The starting design is a 73-residue minibinder whose two helices lie across the strands and neighbouring loops of its target, large ribosomal subunit protein uL18 from Pseudomonadota.

Target sequence: MGKKTDRLRRAKKTRARIKKLGTDRLCVHKTSKHVYAQVISSNCSTVIACASSLDKEIRDKVKYTGNIEAAIVVGEILAKRAKKAGVKKVAFDRSGFKFHGRIQALANAARENGIEF

Starting binder sequence: SELARVNRRFLRAYDRVERITRRLDRVARRMAREGASRALRARRRRLEARLDRAERRAARIFQRVIELLDAAQ

Predicted complex (target, then binder):
Amino acid sequence: MGKKTDRLRRAKKTRARIKKLGTDRLCVHKTSKHVYAQVISSNCSTVIACASSLDKEIRDKVKYTGNIEAAIVVGEILAKRAKKAGVKKVAFDRSGFKFHGRIQALANAARENGIEF
Amino acid sequence: SELARVNRRFLRAYDRVERITRRLDRVARRMAREGASRALRARRRRLEARLDRAERRAARIFQRVIELLDAAQ
């Protein structure tokens, strides 16, 4: 009983570690006035690419930082930076937000610019 | 690492922007219900100034994150 259970538990942990190591994460967050997106390494929680409506580059391109247009620009720039960092495929992490509105627009822009998820 | 540390600082700065924004939203809702009294307008102005400072700080830290990412590539 105990030896079998321990082996299965170890196998589960090993599989979780492999799954965790196999996929970088595209994490997105929003407020009523801003959004950000980060690609986070699968194994160490280190950011490897990011974009936000707080970025001067993006604020200069948009009239408002809290709308669909701003989210599209953030998604486009995030994808450009992720590709430069060698990232092609991610798991999308919407941080508990619904997949619509600005979150959807950001995600669709990232996909249209070459990020797979 | 320096990147990880600076990124955590950015995330904390972003959380502060979010908290102040929520407070402004509450003031706006109260003004809609009760009218824009002198006290509520003064509170809104103070929160707007706090938000502006918080946004500038978060943007500065975000720029540092971008610089560290560019240097690593």

On the binder's first helix, Phe10, Leu11 and Tyr14 gather around target Tyr36, and Asn7 hydrogen-bonds to target Gln38. On the second, Glu55 forms a salt bridge with target Lys33, Phe62 covers target Cys50, Ala51, Ser52 and Asp55, and Leu69 rests along target Val47 to Ala49.

All structures and effects here are computed, not measured, and come from comparing predicted interfaces. Each variant is made from, and judged against, the best design so far, called the parent sequence.

The first variant carries Tyr14Trp, and predicted binding is reduced. Tyrosine hydrogen-bonds to the target backbone at Thr31 and His34, whereas tryptophan bonds to target His29 and leaves His34 and Leu54. The binder shifts, pulling its Phe10 and Leu11 off target Tyr36. In this setting the larger ring seems to fit at its neighbours' expense.

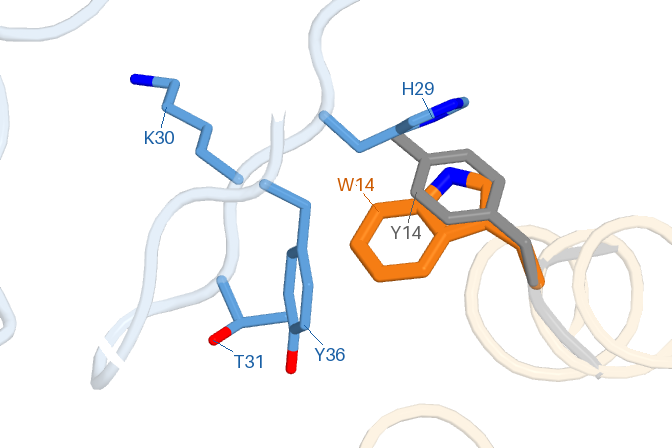
Tyr14Trp near target His29, Lys30, Thr31 and Tyr36, with the old binder laid onto the new pose, the old side chain gray, the new one orange and target residues blue. In every panel, a dashed line is a polar contact in that particular model; a bond that most other predictions lack is treated as absent in the text.

With Leu11Lys and Asp25Pro, predicted binding is essentially unchanged. Lysine only grazes target Tyr36, which leucine lay against, and proline gives up a faint contact with target Ser32. Both positions appear tolerant, even though proline usually strains a helix. Neither swap is kept.

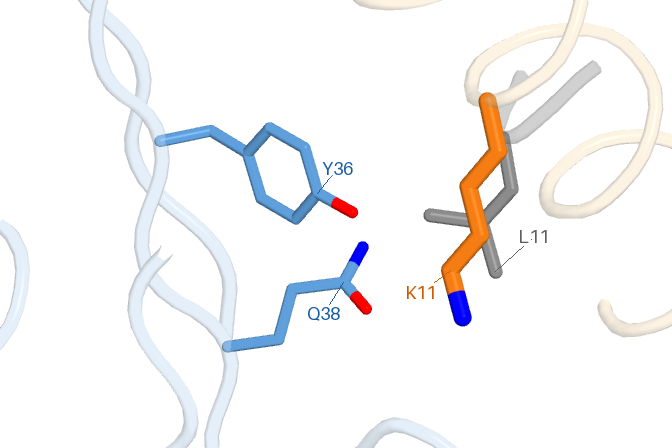
Leu11Lys beside target Tyr36 and Gln38.

Pairing Tyr14Trp with Val17Ile sends computed binding sharply up. The tryptophan lacks tyrosine's backbone hydrogen bonds but spreads over target His29 to Thr31, His34 to Tyr36, and Leu54, while binder Phe10 and Leu11 keep their contacts. Since Tyr14Trp alone is unfavourable, Ile17 makes the difference. It only brushes target Thr31 and Leu54, so it may act indirectly, by helping to seat the ring one helical turn away. This variant becomes the parent sequence.

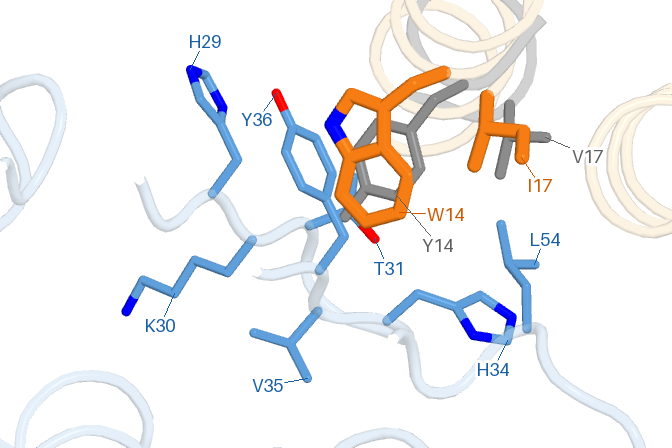
Tyr14Trp and Val17Ile with target His29 to Thr31, His34 to Tyr36, and Leu54.

Ile17Val, Leu51Gln and Ile66Arg together give a much lower predicted affinity. Arg66 gains a salt bridge to target Asp55 but brings its positive charge close to target Arg81, and Gln51 loses a light touch on target Lys33. The binder moves and its Phe10 and Leu11 leave target Tyr36, echoing the earlier pairing of Trp14 with Val17. Either repulsion or the loss of Ile17 could contribute.

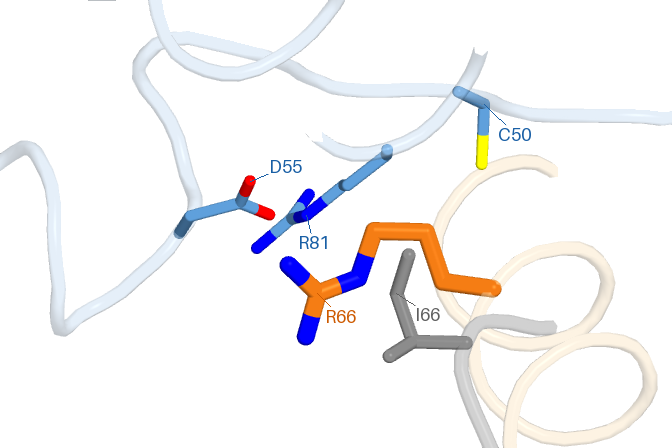
Ile66Arg among target Cys50, Asp55 and Arg81.

Next comes Asn7Phe, which greatly reduces predicted binding. The ring reaches target Gln38, Ile40 and Val47, but it cannot replace asparagine's hydrogen bond to Gln38, and binder Leu11 slips off target Tyr36. A small polar side chain appears to be worth more here than extra hydrophobic surface.

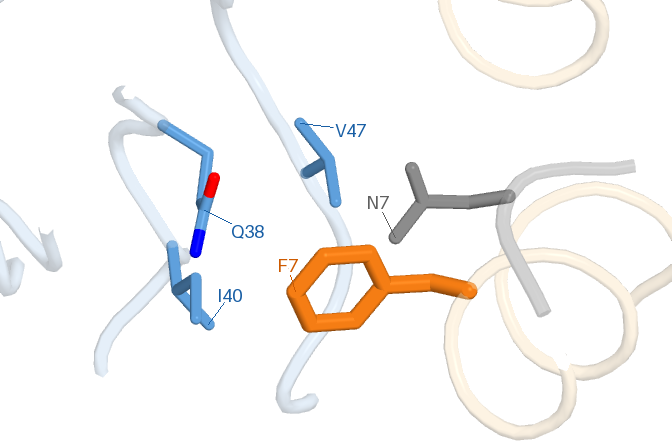
Asn7Phe against target Gln38, Ile40 and Val47.

When Trp14Leu is combined with Val65Asp, computed binding goes down steeply. Of tryptophan's broad footprint, leucine keeps only target His29 and Tyr36, and the binder changes position. Asp65 places a charge near target Gln38 and Cys50 with no salt bridge to offset it. Lost packing and a poorly solvated charge are both plausible costs.

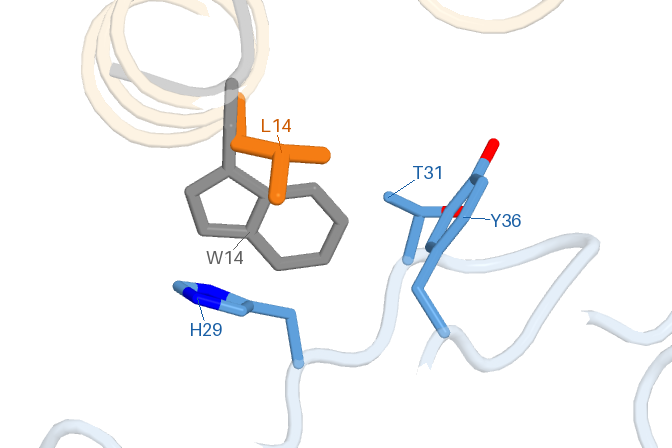
Trp14Leu with target His29, Thr31 and Tyr36, the old binder laid onto the new pose.

Val65Leu on its own leaves predicted affinity about the same. The longer side chain turns a glancing contact with target Cys50 into proper packing, but that evidently adds little, and the parent sequence keeps valine.

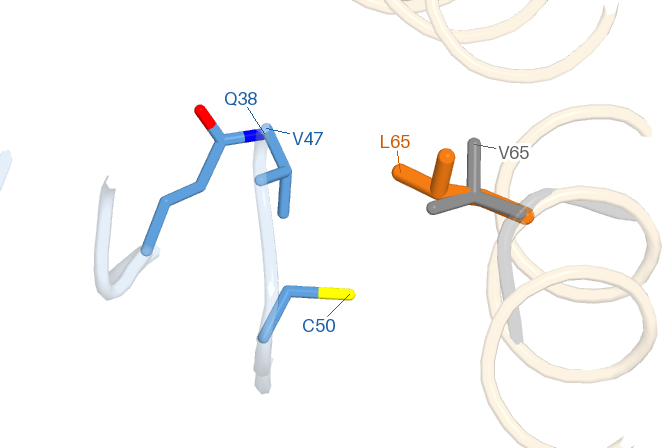
Val65Leu near target Gln38, Val47 and Cys50.

For Leu11Tyr with Phe62Tyr, predicted binding is strongly reduced. Tyr11 leaves target Tyr36 to hydrogen-bond with Gln38. Tyr62 bonds to target Asp55 and Arg81, but no longer covers Cys50 and Ala51 as phenylalanine does. New hydrogen bonds must repay the cost of taking polar groups out of water, and these may not also make up for the displaced packing.

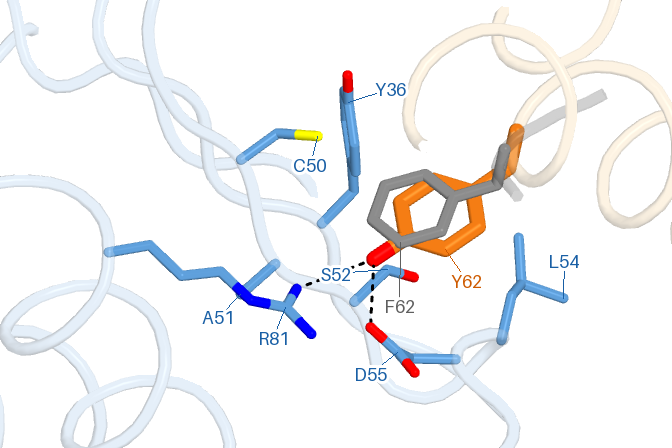
Phe62Tyr with target Tyr36, Cys50 to Ser52, Leu54, Asp55 and Arg81.

The single swap Ala58Phe improves predicted binding. Alanine scarcely reaches target Leu54, while phenylalanine presses against both Leu54 and Tyr36, probably filling space beside these largely nonpolar side chains. The binder settles into a new position. Its Asn7 trades target Gln38 for the backbone of Ser45 and Val47, its Phe10 now lies on target Val47 and Cys50, and its Trp14 spans target Cys27 to His29 and Tyr36 to Gln38. Phe58 is carried forward.

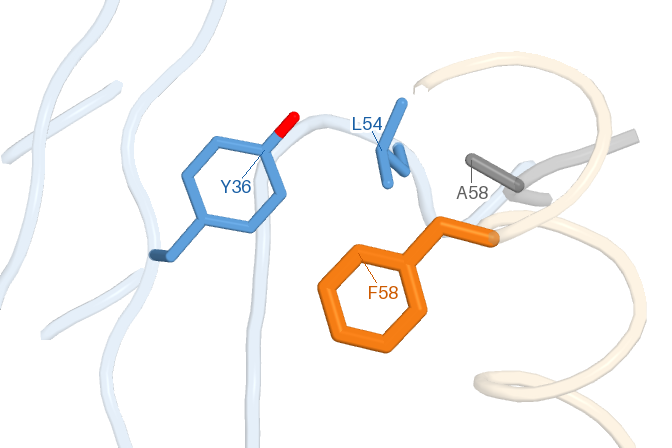
Ala58Phe beside target Tyr36 and Leu54.

A variant with Glu55Asp and Ile66Phe has far lower predicted affinity. In the parent sequence, Glu55 hydrogen-bonds to target Thr31 and Tyr36, and Ile66 leans on target Arg81. Aspartate may be too short for those bonds, or phenylalanine too bulky, but the variant cannot be placed reliably on the target, so its contacts are unknown.

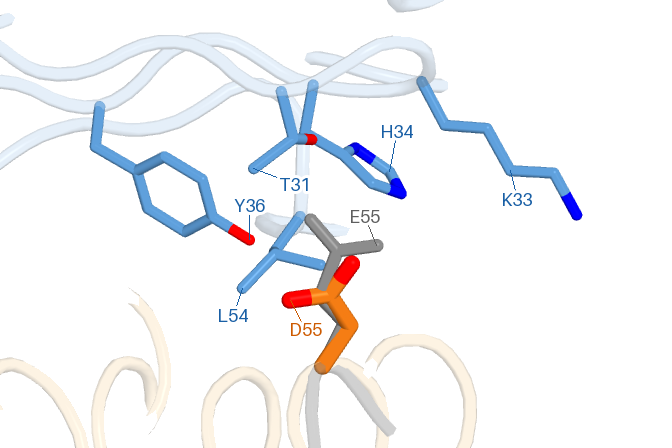
Glu55Asp near target Thr31, Lys33, His34, Tyr36 and Leu54, the variant laid onto the earlier design's pose.

With Leu69Met and Gln73Tyr at the binder's C-terminal end, computed binding goes down. Methionine sits more closely on target Val47, Ile48 and Ala49 than leucine now does, and tyrosine retains glutamine's contacts with target Lys84 and Ala85. The contacts do not explain the decline.

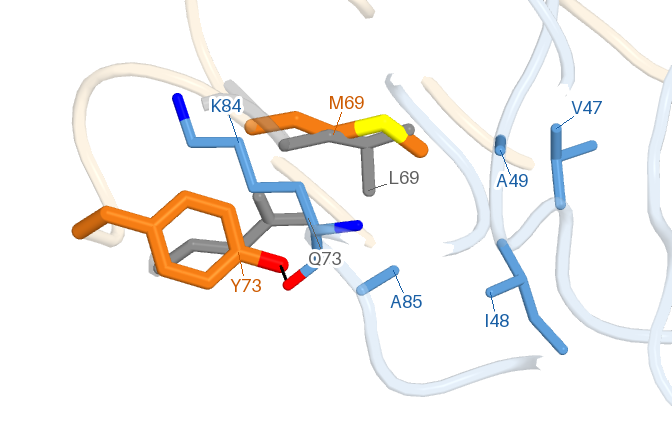
Leu69Met and Gln73Tyr with target Val47 to Ala49, Lys84 and Ala85.

Combining Leu51Lys, Phe58Val and Phe62Ile reduces predicted binding severely. In the parent sequence, Leu51 meets target Thr31, Phe58 covers target Tyr36 and Leu54, and Phe62 covers target Cys50 to Ser52. No dependable arrangement emerges for the variant. Shrinking both rings probably removes much of the second helix's hold, although the lysine's part cannot be separated out.

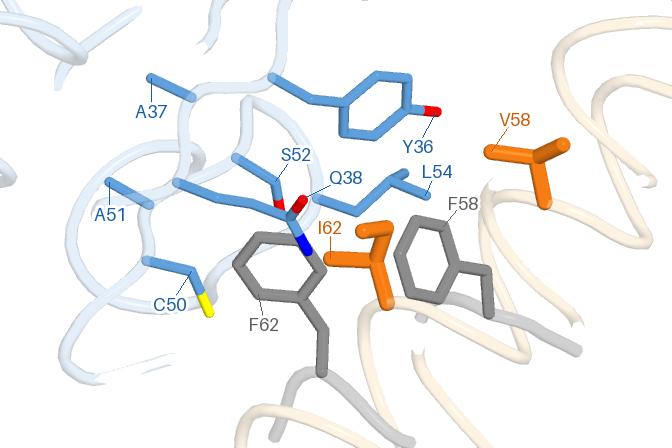
Phe62Ile and Phe58Val near target Tyr36 to Gln38, Cys50 to Ser52, and Leu54.

After the swap Phe10Trp, predicted affinity is much lower. The larger ring abandons target Val47 and Cys50 for His29 and Tyr36, a surface that binder Trp14 already occupies in the parent sequence. Binder Asn7 loses its hydrogen bonds to the target backbone, and binder Leu11 leaves target Val47. Tryptophan seems too large for the place phenylalanine fills.

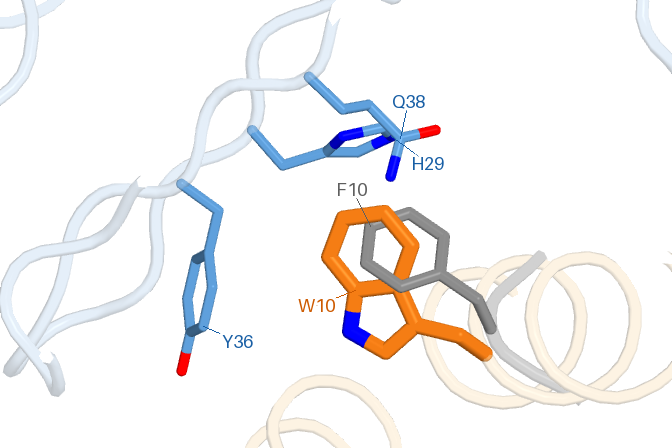
Phe10Trp with target His29, Tyr36 and Gln38, the old binder laid onto the new pose.

Trp14Leu together with Ile17Val takes computed binding far down. Leucine holds only target Gln38, where tryptophan bridges neighbouring strands, and Val17's closer contact with target His29 does not compensate. Further off, binder Phe10, Glu55 and Ile66 lose packing on target Cys50, Tyr36 and Arg81 respectively, suggesting that the Trp14 and Ile17 pair helps seat the whole interface.

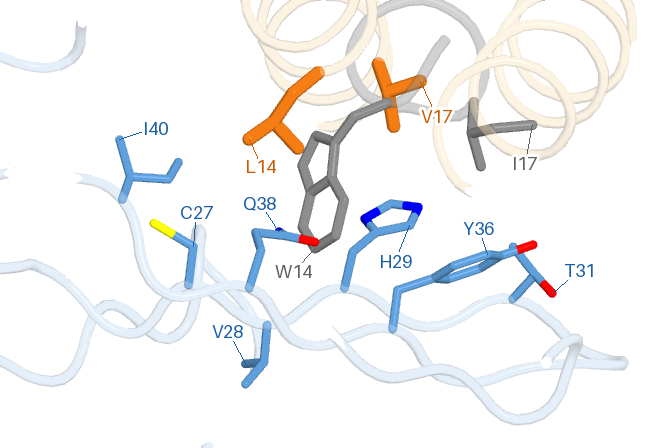
Trp14Leu and Ile17Val with target Cys27 to His29, Thr31, Tyr36, Gln38 and Ile40.

Phe10Tyr, Arg45Glu and Val65Leu arrive together, and predicted affinity is higher. Tyr10 keeps the ring on target Val47 and Cys50 while adding a hydrogen bond to Gln38. Leu65 closes onto the same Val47 and Cys50, and binder Gln63 gains a hydrogen bond to target Asp55. Binder position 45 has no lasting contact before or after. The tyrosine is an appealing explanation, since Val65Leu was neutral earlier, but that was in another pose and no swap is isolated here. All three enter the parent sequence.

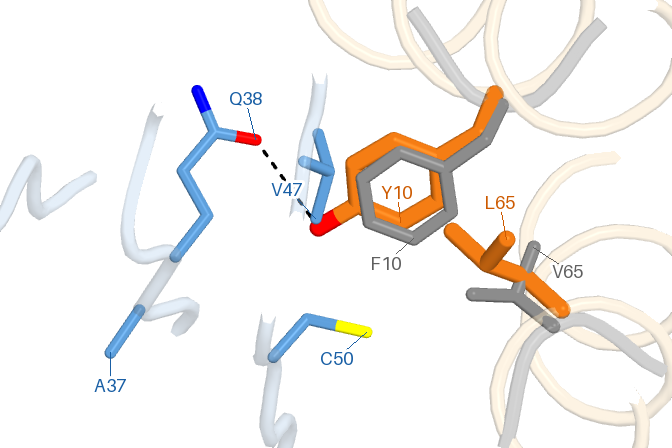
Phe10Tyr and Val65Leu beside target Ala37, Gln38, Val47 and Cys50.

With Trp14Thr and Phe58Ile, predicted binding is greatly reduced. Threonine reaches only target His29, and isoleucine keeps target Tyr36 but loses Leu54. The binder shifts, breaking the hydrogen bonds from its Tyr10 to target Gln38 and from its Asn7 to the backbone of target Val47. These smaller, branched side chains apparently cannot stand in for broad rings.

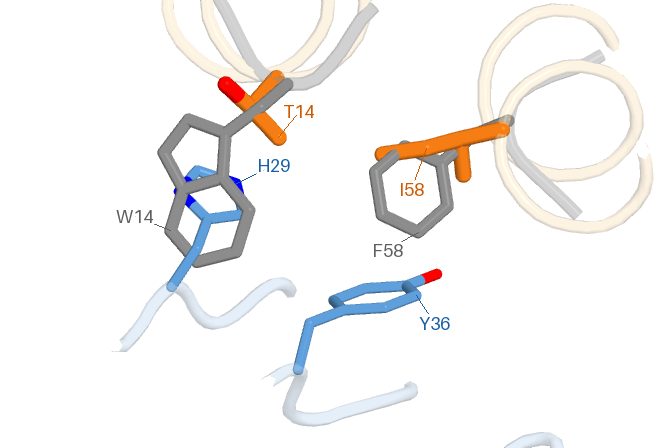
Trp14Thr and Phe58Ile near target His29 and Tyr36, the old binder laid onto the new pose.

Phe58Leu plus Gln73Met brings a large drop in computed binding. Leucine likewise touches target Tyr36 without Leu54, while methionine lets go of target Lys84 and Ala85. The binder moves, and its Asn7 and Tyr10 lose the same hydrogen bonds. Hydrophobicity alone seems insufficient at position 58, though Met73 may share the blame.

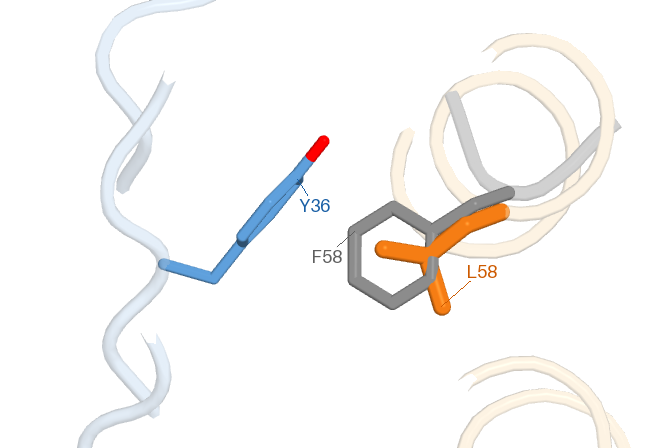
Phe58Leu beside target Tyr36, the old binder laid onto the new pose.

In the variant with Arg29Trp and Leu69Tyr, predicted affinity is lower. Binder position 29 stays clear of the target. Tyr69 remains on target Ile48 and adds a hydrogen bond to the backbone of Val47, but binder Asp70 loses its salt bridge to target Lys84, and binder Gln73 leaves target Ala85. The bulkier ring may disturb the end of the helix.

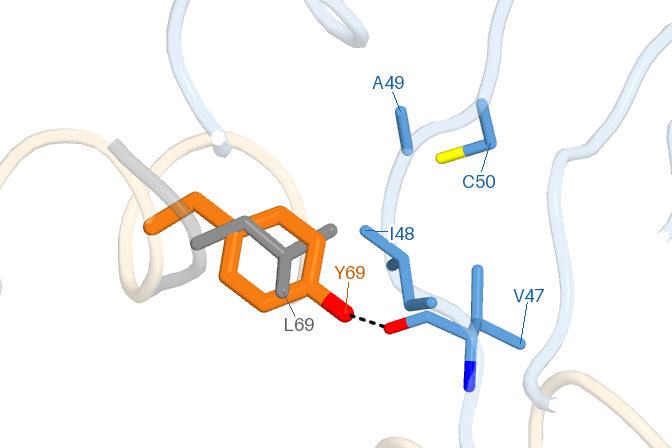
Leu69Tyr along target Val47, Ile48, Ala49 and Cys50.

Arg23His, Arg26Met and Phe58Ile together reduce predicted binding sharply. Binder positions 23 and 26 make no steady contact in either form, while Ile58 again holds target Tyr36 and misses Leu54. Once more the binder shifts and gives up the parent sequence's hydrogen bonds from Asn7 and Tyr10. The recurring pattern points to the loss of Phe58, although it is never replaced on its own.

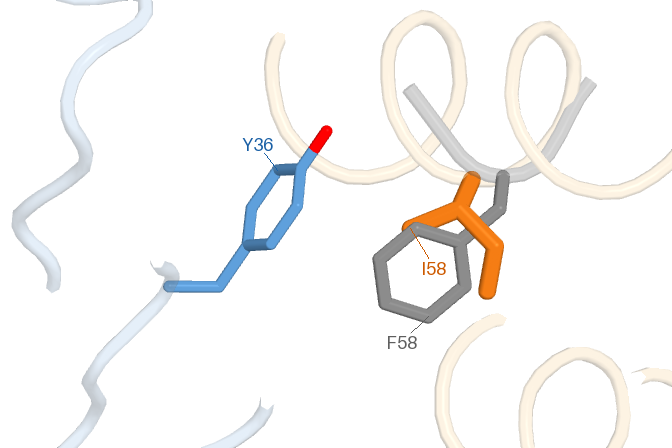
Phe58Ile beside target Tyr36, the old binder laid onto the new pose.

The best design overall carries Phe10Tyr, Tyr14Trp, Val17Ile, Arg45Glu, Ala58Phe and Val65Leu. Its predicted binding is greatly improved over the start, and its interface is modelled with confidence.

Final binder sequence: SELARVNRRYLRAWDRIERITRRLDRVARRMAREGASRALRARRERLEARLDRAERRFARIFQRLIELLDAAQ

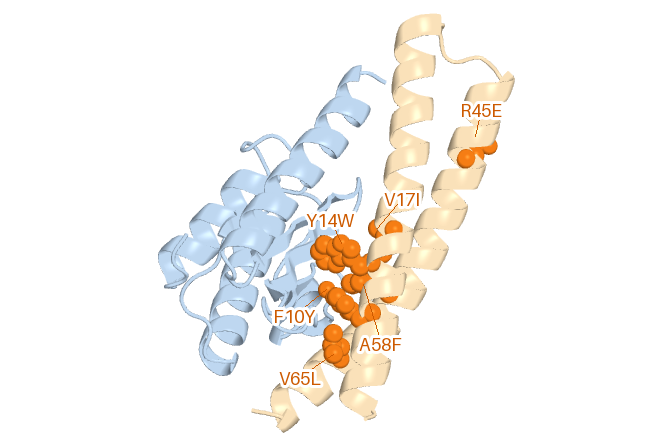
The whole final complex, with the target pale blue, the binder pale orange and side chains that differ from the start as orange spheres.

Against this target, the predictions favor a binder that lays aromatic rings over the strands around target Tyr36. On the binder, that means tryptophan at 14, supported by isoleucine at 17, phenylalanine at 58 to bridge target Tyr36 and Leu54, and phenylalanine at 62 over target Cys50 to Ser52. Tyrosine at 10 and leucine at 65 suit the patch at target Val47 and Cys50, with the tyrosine also bonding to target Gln38. Around this core, the favored design keeps well-placed polar groups: a small Asn7 at the backbone of target Val47, a long Glu55 reaching target Thr31 and Tyr36, and Asp70 opposite target Lys84.

The predictions disfavor phenylalanine at binder position 7, tryptophan at 10, and Trp14 without Ile17. On the evidence of combined swaps, they also disfavor smaller side chains at 14, 55, 58 or 62, tyrosines at 11 and 62, arginine or phenylalanine at 66 beside target Arg81, and replacing Leu69 or Gln73. An added contact or hydrogen bond is no guarantee of higher predicted affinity, and has to be weighed against the contacts it displaces.